The binder covers a surface of the small ubiquitin-related modifier from Salvia where hydrophobic strand and helix residues lie beside a cluster of basic side chains and an acidic loop.

Target sequence: MGESTTADQRKVAISIKSQDGDKMFFRVARDKKIQELLKIYCKGKNYLYREVSFIHNGDRIQPNQTLFQLGIEDGDEIAAMQHQSGGGNLSAFA

The binder is an antibody Fv, numbered sequentially along each chain.

Starting sequences: VH: QVQLVQSGAEVKKPGASVKVSCKASGYTSPHVPIHWVRQAPGQGLEWMGWIFPMRGTTNYAQKVQGRVTMTADTSTSTAYMDLRSLRSDDTAVYYCARDTEGGGLGVWGQGTTVTVSS VL: DIVMTQTPLSLSVTPGQPASISCKSSQSLVDFDGDSALYWYLQKPGQPPQLLIYEASNRESGVPDRFSGSGSGTDFTLKISRVEAEDVGIYYCMQHLLFTATFGQGTKVEIK

Backbone model:
């Protein structure tokens, strides 16, 4: 039973923080695949989705998992890191 | 059935602190925030903040920011609200309430009366 | 903070007659999933509040079908199709869109 339950349908309030410190906030059901949220975030920021890495609790997010499967909870923050050639946005978080 | 049982009434002097407890009994997920809401005599409901017990993450209402600390002990299924530097206008019934899947407060404690008098 | 405004603040109703309470928010309450983060509570005399309606229009389990919620975005209504003696109390709307919550001022419903 890896399918949706009452606990994984619960809505949570989270933020996504860009490298410039700007935050976008969302209330979203935990049974939603995170990719839906990340793509909307990128559209809102005028980012190219394929050029952004998303980090939660130090791990790169696997986009076809639900928020429930990723263990995302109220108050959690996702880091959005834009890629760059020759240095990468990831070094800004190390 | 989930129940929230709060600690008993408190009488305090201005400048003191109070710590109210809220113990969950029955089945409850540790992944659900606990909210604190107060109600001064004859007044409406005032949201004070929430705590996410598993991680200790908190968010406080602006009006009480700096004077309130919310904590939780997941091993005893108990949440705490500590309010410092009490004033007479902190006299209220303090409720804990459990967040639900739709974001509403579906389970409420019985309330704890805190009276601050000089 | 999102400001929640209820009208009326007091309502005196003949038993068996309908009642309607309005709640307006200072900003849209629509979340990522398209649901409105708007909740209705009843606080009966001497009791803690109880949840009646979640996400603007869904009745909580055990709430009589004479209670209905409607609206989306910023304008919301709670209706009681036939007020009964047990419906006396103070009704509150609440928003919980993001990290904080805000209650309306409350609407006291009495039987005349």
């Amino acid at each position: 039973m890896g399918e949706s339950t009452t606990a994984d349908q619960r809505k949570v309030a989270i933020s996504i923080k860009s490298q410039d410190g700007d935050k976008m906030f969302f209330r979203v059901a935990r049974d939603k695949k995170i990719q839906e949220l990340l793509k909307i975030y990128c559209k809102g920021k005028n980012y190219l989705y394929r050029e952004v890495s998303f980090i939660h609790n130090g791990d790169r997010i696997q986009p076809n998992q639900t928020l429930f499967q990723l263990g995302i909870e109220d108050g959690d923050e996702i880091a959005a890191m834009q890629h760059q050639s020759g240095g990468g946005n990831l070094s800004a978080f190390a | 059935q989930v129940q929230l049982v709060q600690s008993g009434a408190e009488v305090k002097k201005p400048g003191a602190s109070v710590k109210v407890s809220c113990k969950a009994s029955g089945y409850t997920s540790p992944h659900v925030p606990i909210h604190w809401v107060r109600q001064a005599p004859g007044q409406g409901l005032e949201w004070m903040g929430w705590i996410f017990p598993m991680r200790g993450t908190t968010n406080y209402a602006q009006k009480v920011q700096g004077r309130v600390t919310m904590t939780a002990d997941t091993s005893t299924s108990t949440a705490y609200m500590d309010l410092r530097s009490l004033r007479s206008d902190d006299t209220a019934v303090y409720y804990c309430a459990r967040d639900t899947e739709g974001g509403g407060l579906g389970v409420w404690g019985q309330g704890t009366t805190v009276t601050v008098s000089s | 903070d999102i400001v929640m405004t209820q009208t009326p603040l007091s309502l005196s109703v003949t038993p068996g007659q309908p009642a309607s309470i309005s709640c307006k928010s200072s900003q849209s309450l629509v979340d990522f999933d398209g649901d409105s983060a708007l909740y209705w509570y009843l606080q009966k005399p001497g009791q803690p509040p109880q949840l009646l309606i979640y996400e603007a229009s869904n009745r909580e389990s055990g709430v009589p079908d004479r209670f209905s919620g409607s609206g989306s975005g910023t304008d919301f209504t709670l209706k009681i199709s036939r007020v009964e003696a047990e419906d006396v109390g103070i009704y509150y709307c609440m928003q919980h869109l993001l990290f904080t919550a805000t209650f309306g001022q409350g609407t006291k419903v009495e039987i005349k």

All structures and binding outcomes described here are computed, and none has been measured.

The first mutant changes heavy-chain R to L at position 55 and light-chain L to R at position 97, and predicted affinity decreases sharply. In CDR-H2, R55 forms a salt bridge with target D76 and a hydrogen bond to the G71 backbone, both impossible for a leucine side chain. In CDR-L3, L97 grazes target R27, which could repel an arginine. The mutant cannot be placed reliably, so both explanations are tentative.

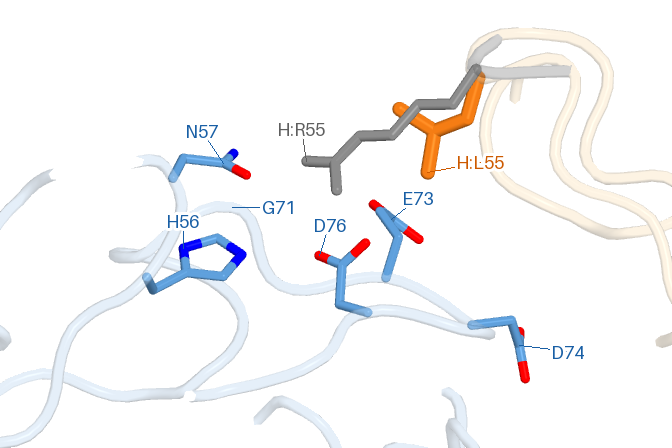
Heavy-chain R to L at position 55 is overlaid on the earlier pose near target G71, E73 and D76, with the old side chain gray, the new one orange and target residues blue. In every panel, a dashed line is a polar contact in that particular model; some don't hold up in repeat predictions, and the text doesn't count them.

Heavy-chain E to L at position 101 scores far below the starting design. This CDR-H3 glutamate rests against target T6 and R10 and shares a backbone hydrogen bond with K11. Leucine may suit these polar surroundings poorly, although the model gives no dependable pose to check.

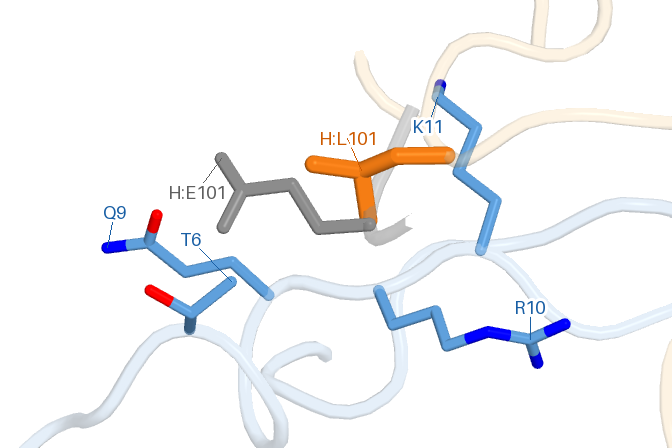
Heavy-chain E to L at position 101, with target T6, R10 and K11.

Heavy-chain F to L at position 52 is expected to enhance affinity greatly. Both residues lie against target E73 from CDR-H2, so the contacts do not explain the gain. Perhaps leucine fits beside the acidic loop more easily than a rigid ring. This mutant becomes the best design so far.

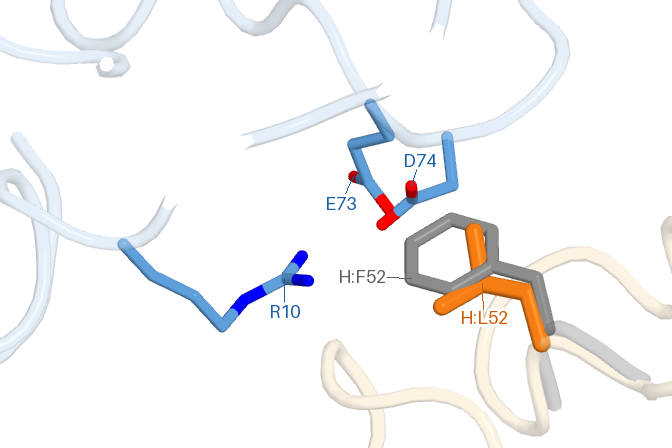
Heavy-chain F to L at position 52, beside target E73 and D74.

With heavy-chain H to F at position 31, heavy-chain L to G at position 52 and light-chain D to T at position 33, the modelled interaction gets much weaker. The heavy-chain mutations remove a CDR-H1 hydrogen bond and the leucine's packing, both at target E73. In CDR-L1, threonine replaces salt bridges to target K11 and K32 with a hydrogen bond to K11. Any of these losses could contribute.

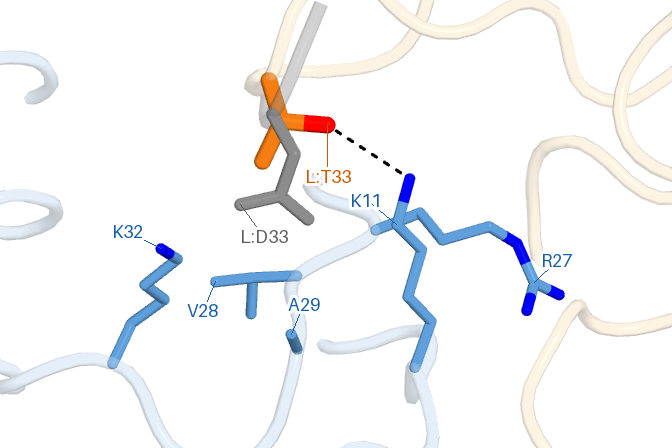
Light-chain D to T at position 33, near target K11, A29 and K32.

Heavy-chain D to Q at position 99, together with G to Y at position 102, is computed to be favorable. Neither original CDR-H3 residue holds a steady contact, whereas Q99 brushes target D74 and Y102 lightly meets Q9 and K11. Removing a negative charge near D74 may help, as may the added tyrosine surface. Both mutations are carried forward.

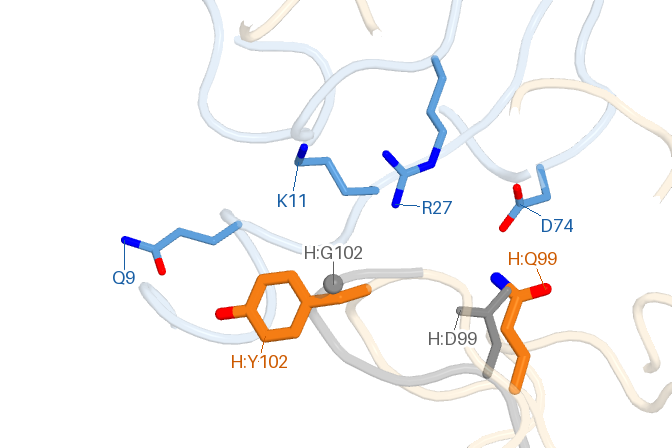
Heavy-chain D to Q at position 99 and G to Y at position 102, with target Q9, K11 and D74.

The next mutant combines heavy-chain Q to S at position 99, heavy-chain E to P at position 101 and light-chain L to Y at position 98, and predicted affinity increases. P101 keeps the backbone hydrogen bond to target K11 and adds one to R10, while the neighboring heavy-chain T100 backbone gains one to Q9. In CDR-L3, the larger Y98 extends the packing on target F25 and F26 to R27. All three join the best design so far.

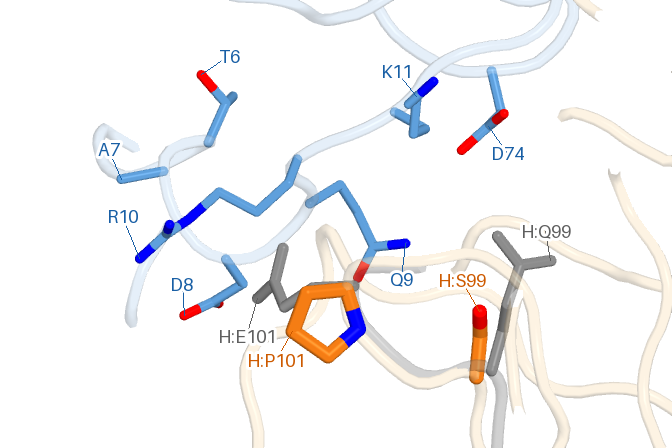
Heavy-chain Q to S at position 99 and E to P at position 101, near target Q9, R10 and K11.

Light-chain D to L at position 33 with F to L at position 99 is expected to reduce affinity greatly. L33 touches target A29 and K32 but cannot form the aspartate's salt bridges. In CDR-L3, F99 spans target A13, I14, S15, F25 and G75, while leucine reaches only A13 and F25. Charge pairing and packing suffer together, so their costs cannot be separated here.

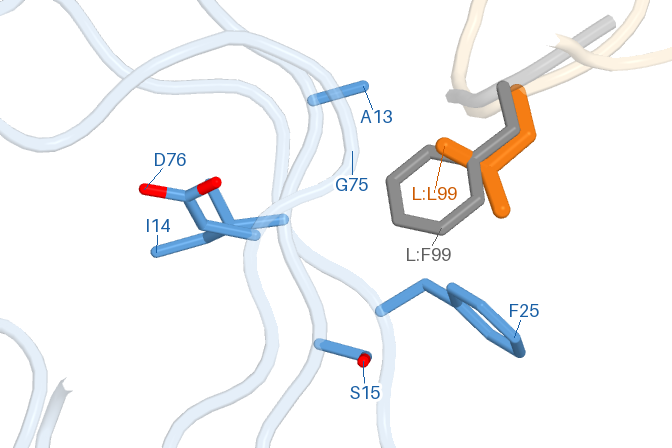
Light-chain F to L at position 99, among target A13, I14, S15 and F25.

A heavy-chain mutant with P to L at position 33, S to D at position 99 and P to R at position 101 scores far below the best design so far. In CDR-H1, residue 33 exchanges target Q9 for D74. D99 finds no steady partner, and R101 lies along target T5, Q9 and R10 without the backbone bond to R10. The binder also shifts, which obscures each mutation's role.

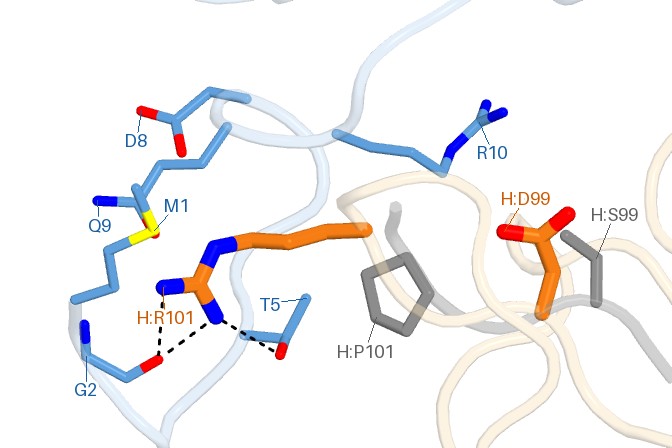
Heavy-chain S to D at position 99 and P to R at position 101, with target T5, Q9 and R10.

Heavy-chain P to E at position 30, combined with light-chain E to R at position 55 and F to V at position 99, is computed to be strongly unfavorable. Position 30 has no lasting contact in either form. In CDR-L2, E55 pairs with target K11 and R27, whereas arginine puts a like charge near K11. The small V99 reaches only target F25, and the pose moves. Repulsion and lost packing are both plausible causes.

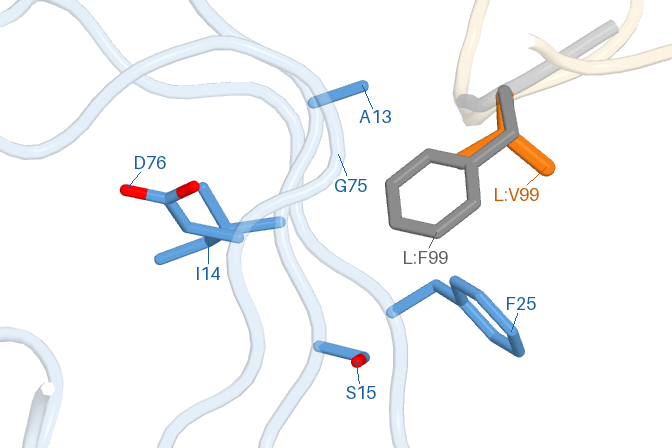
Light-chain F to V at position 99, near target A13, F25 and G75.

Heavy-chain S to Q at position 99 and P to E at position 101 leave predicted affinity about the same. Q99 hydrogen-bonds to target Q9 and D74, while E101 keeps both backbone bonds and adds a salt bridge to R10. Since this mutant undoes two of three earlier mutations without clear cost, the third, light-chain Y98, probably supplies much of that gain. The best design so far retains S99 and P101.

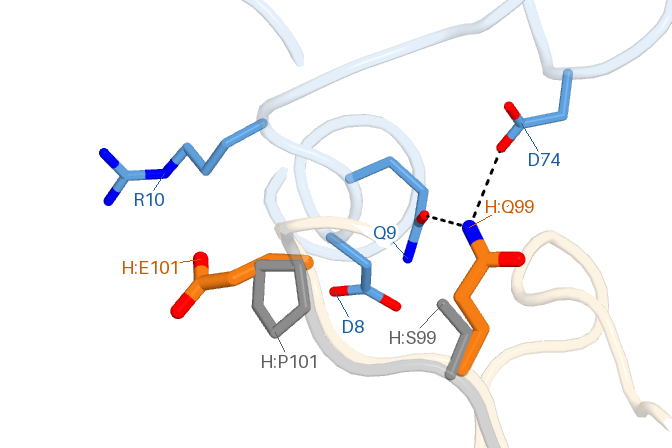
Heavy-chain S to Q at position 99 and P to E at position 101, beside target Q9, R10 and D74.

When heavy-chain L to E at position 52 and T to Q at position 57 accompany light-chain L to V at position 97, the modelled interaction gets far weaker. E52 gives up packing against target E73 and brings a negative charge to D74, a likely mismatch. Q57 settles against target G75, but the shorter V97 scarcely reaches R27. The salt bridge from heavy-chain R55 to target E73 also disappears.

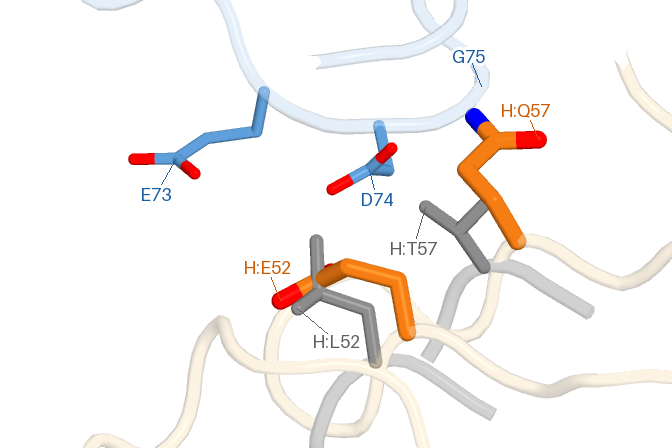
Heavy-chain L to E at position 52 and T to Q at position 57, with target E73, D74 and G75.

Light-chain D to W at position 35 makes predicted affinity decrease steeply. The CDR-L1 aspartate forms a salt bridge with target K11, which the bulky, neutral tryptophan only skims. Heavy-chain contacts with target Q9 and E73 are lost too, suggesting that the cost extends beyond the missing charge.

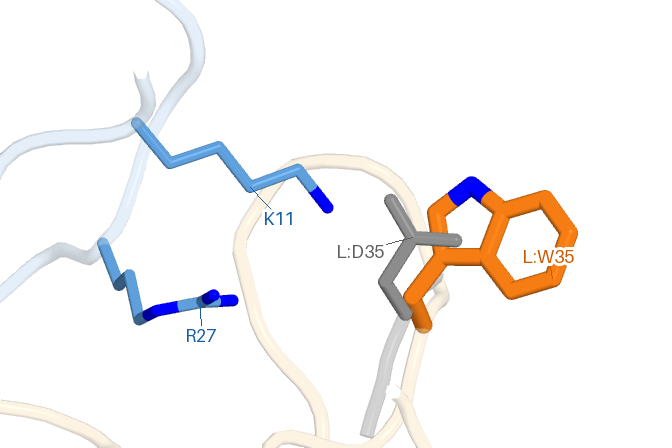
Light-chain D to W at position 35, beside target K11 and R27.

Heavy-chain Y to T at position 27 plus light-chain A to Q at position 37 scores below the best design so far. Threonine loses a faint CDR-H1 contact with target T5, while glutamine in CDR-L1 touches target R27 as alanine does. These local changes explain little, though lost heavy-chain bonds to target Q9 and E73 may matter.

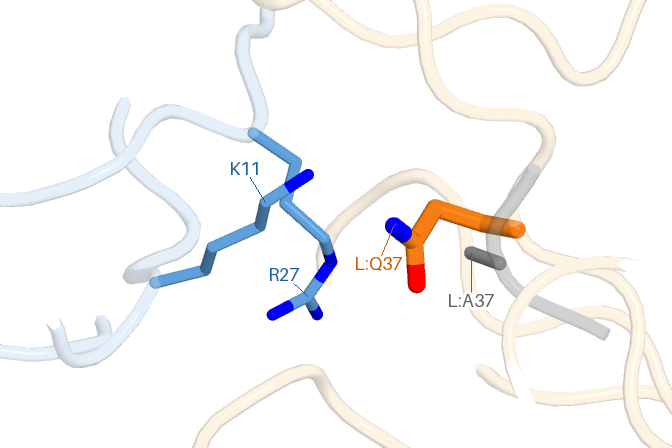
Light-chain A to Q at position 37, near target K11 and R27.

On its own, light-chain D to L at position 33 is expected to reduce affinity sharply. Leucine still contacts target A29 and K32, but the salt bridges to K11 and K32 and the hydrogen bond to the A29 backbone vanish. This mutation could account for the earlier double mutant's decline by itself, and the threonine-containing mutant also fits a preference for aspartate here.

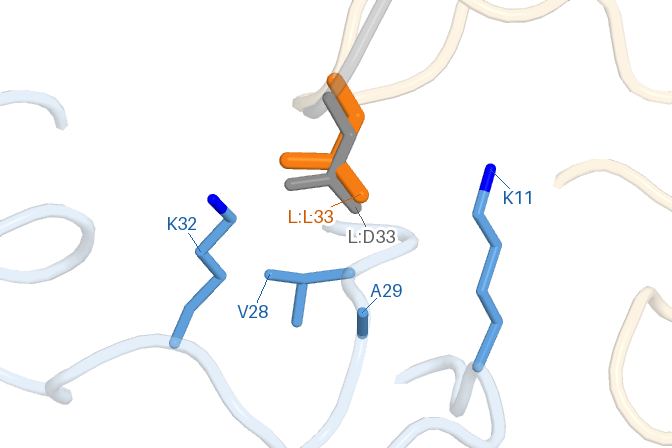
Light-chain D to L at position 33, with target K11, A29 and K32.

Heavy-chain L to R at position 52 with R to H at position 55 scores about level with the best design so far. H55 loses the salt bridges to target E73 and D76, but R52 takes over both and hydrogen-bonds to the D74 backbone. The acidic loop therefore seems to accept an arginine from either position. Neither mutation is kept.

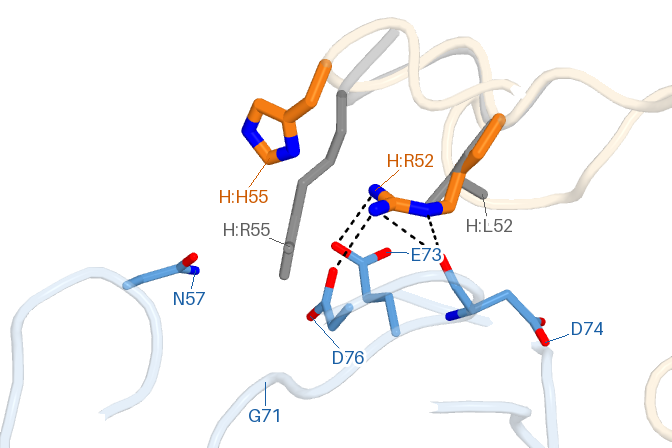
Heavy-chain L to R at position 52 and R to H at position 55, near target E73, D74 and D76.

The best design overall carries heavy-chain L52, S99, P101 and Y102 with light-chain Y98, and its predicted affinity is far above that of the start.

Final sequences: VH: QVQLVQSGAEVKKPGASVKVSCKASGYTSPHVPIHWVRQAPGQGLEWMGWILPMRGTTNYAQKVQGRVTMTADTSTSTAYMDLRSLRSDDTAVYYCARSTPYGGLGVWGQGTTVTVSS VL: DIVMTQTPLSLSVTPGQPASISCKSSQSLVDFDGDSALYWYLQKPGQPPQLLIYEASNRESGVPDRFSGSGSGTDFTLKISRVEAEDVGIYYCMQHLYFTATFGQGTKVEIK

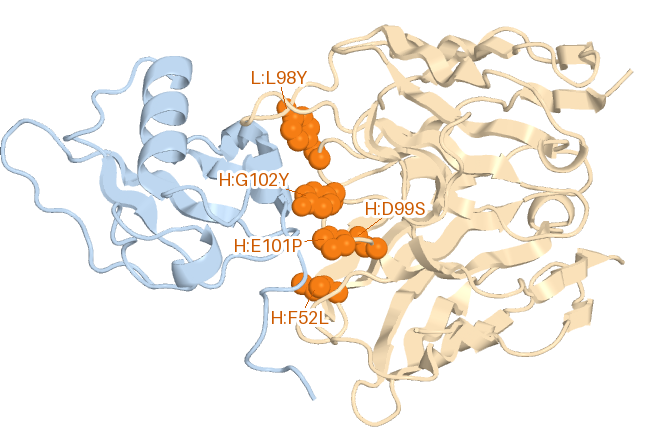
The whole final complex, with the target pale blue, the binder pale orange and side chains that differ from the start as orange spheres.

For this target, the predictions favor acidic light-chain residues at positions 31, 33, 35 and 55, facing target K11, R27 and K32. Single mutations support D33 and D35 most directly. The modelled hydrophobic contacts rely on aromatic light-chain F32, Y98 and F99 around target F25 and F26, although F32 is never varied and F99 never alone.

On the heavy-chain side, the predictions favor leucine over phenylalanine at position 52 and an arginine within reach of target E73 and D76. Position 99 appears to suit a neutral polar residue, alongside tyrosine at 102, and either proline or glutamate at 101 supports backbone pairing with target R10 and K11. They argue against leucine at heavy-chain 101, hydrophobic replacements for the light-chain aspartates and, less directly, like charges facing either charged patch.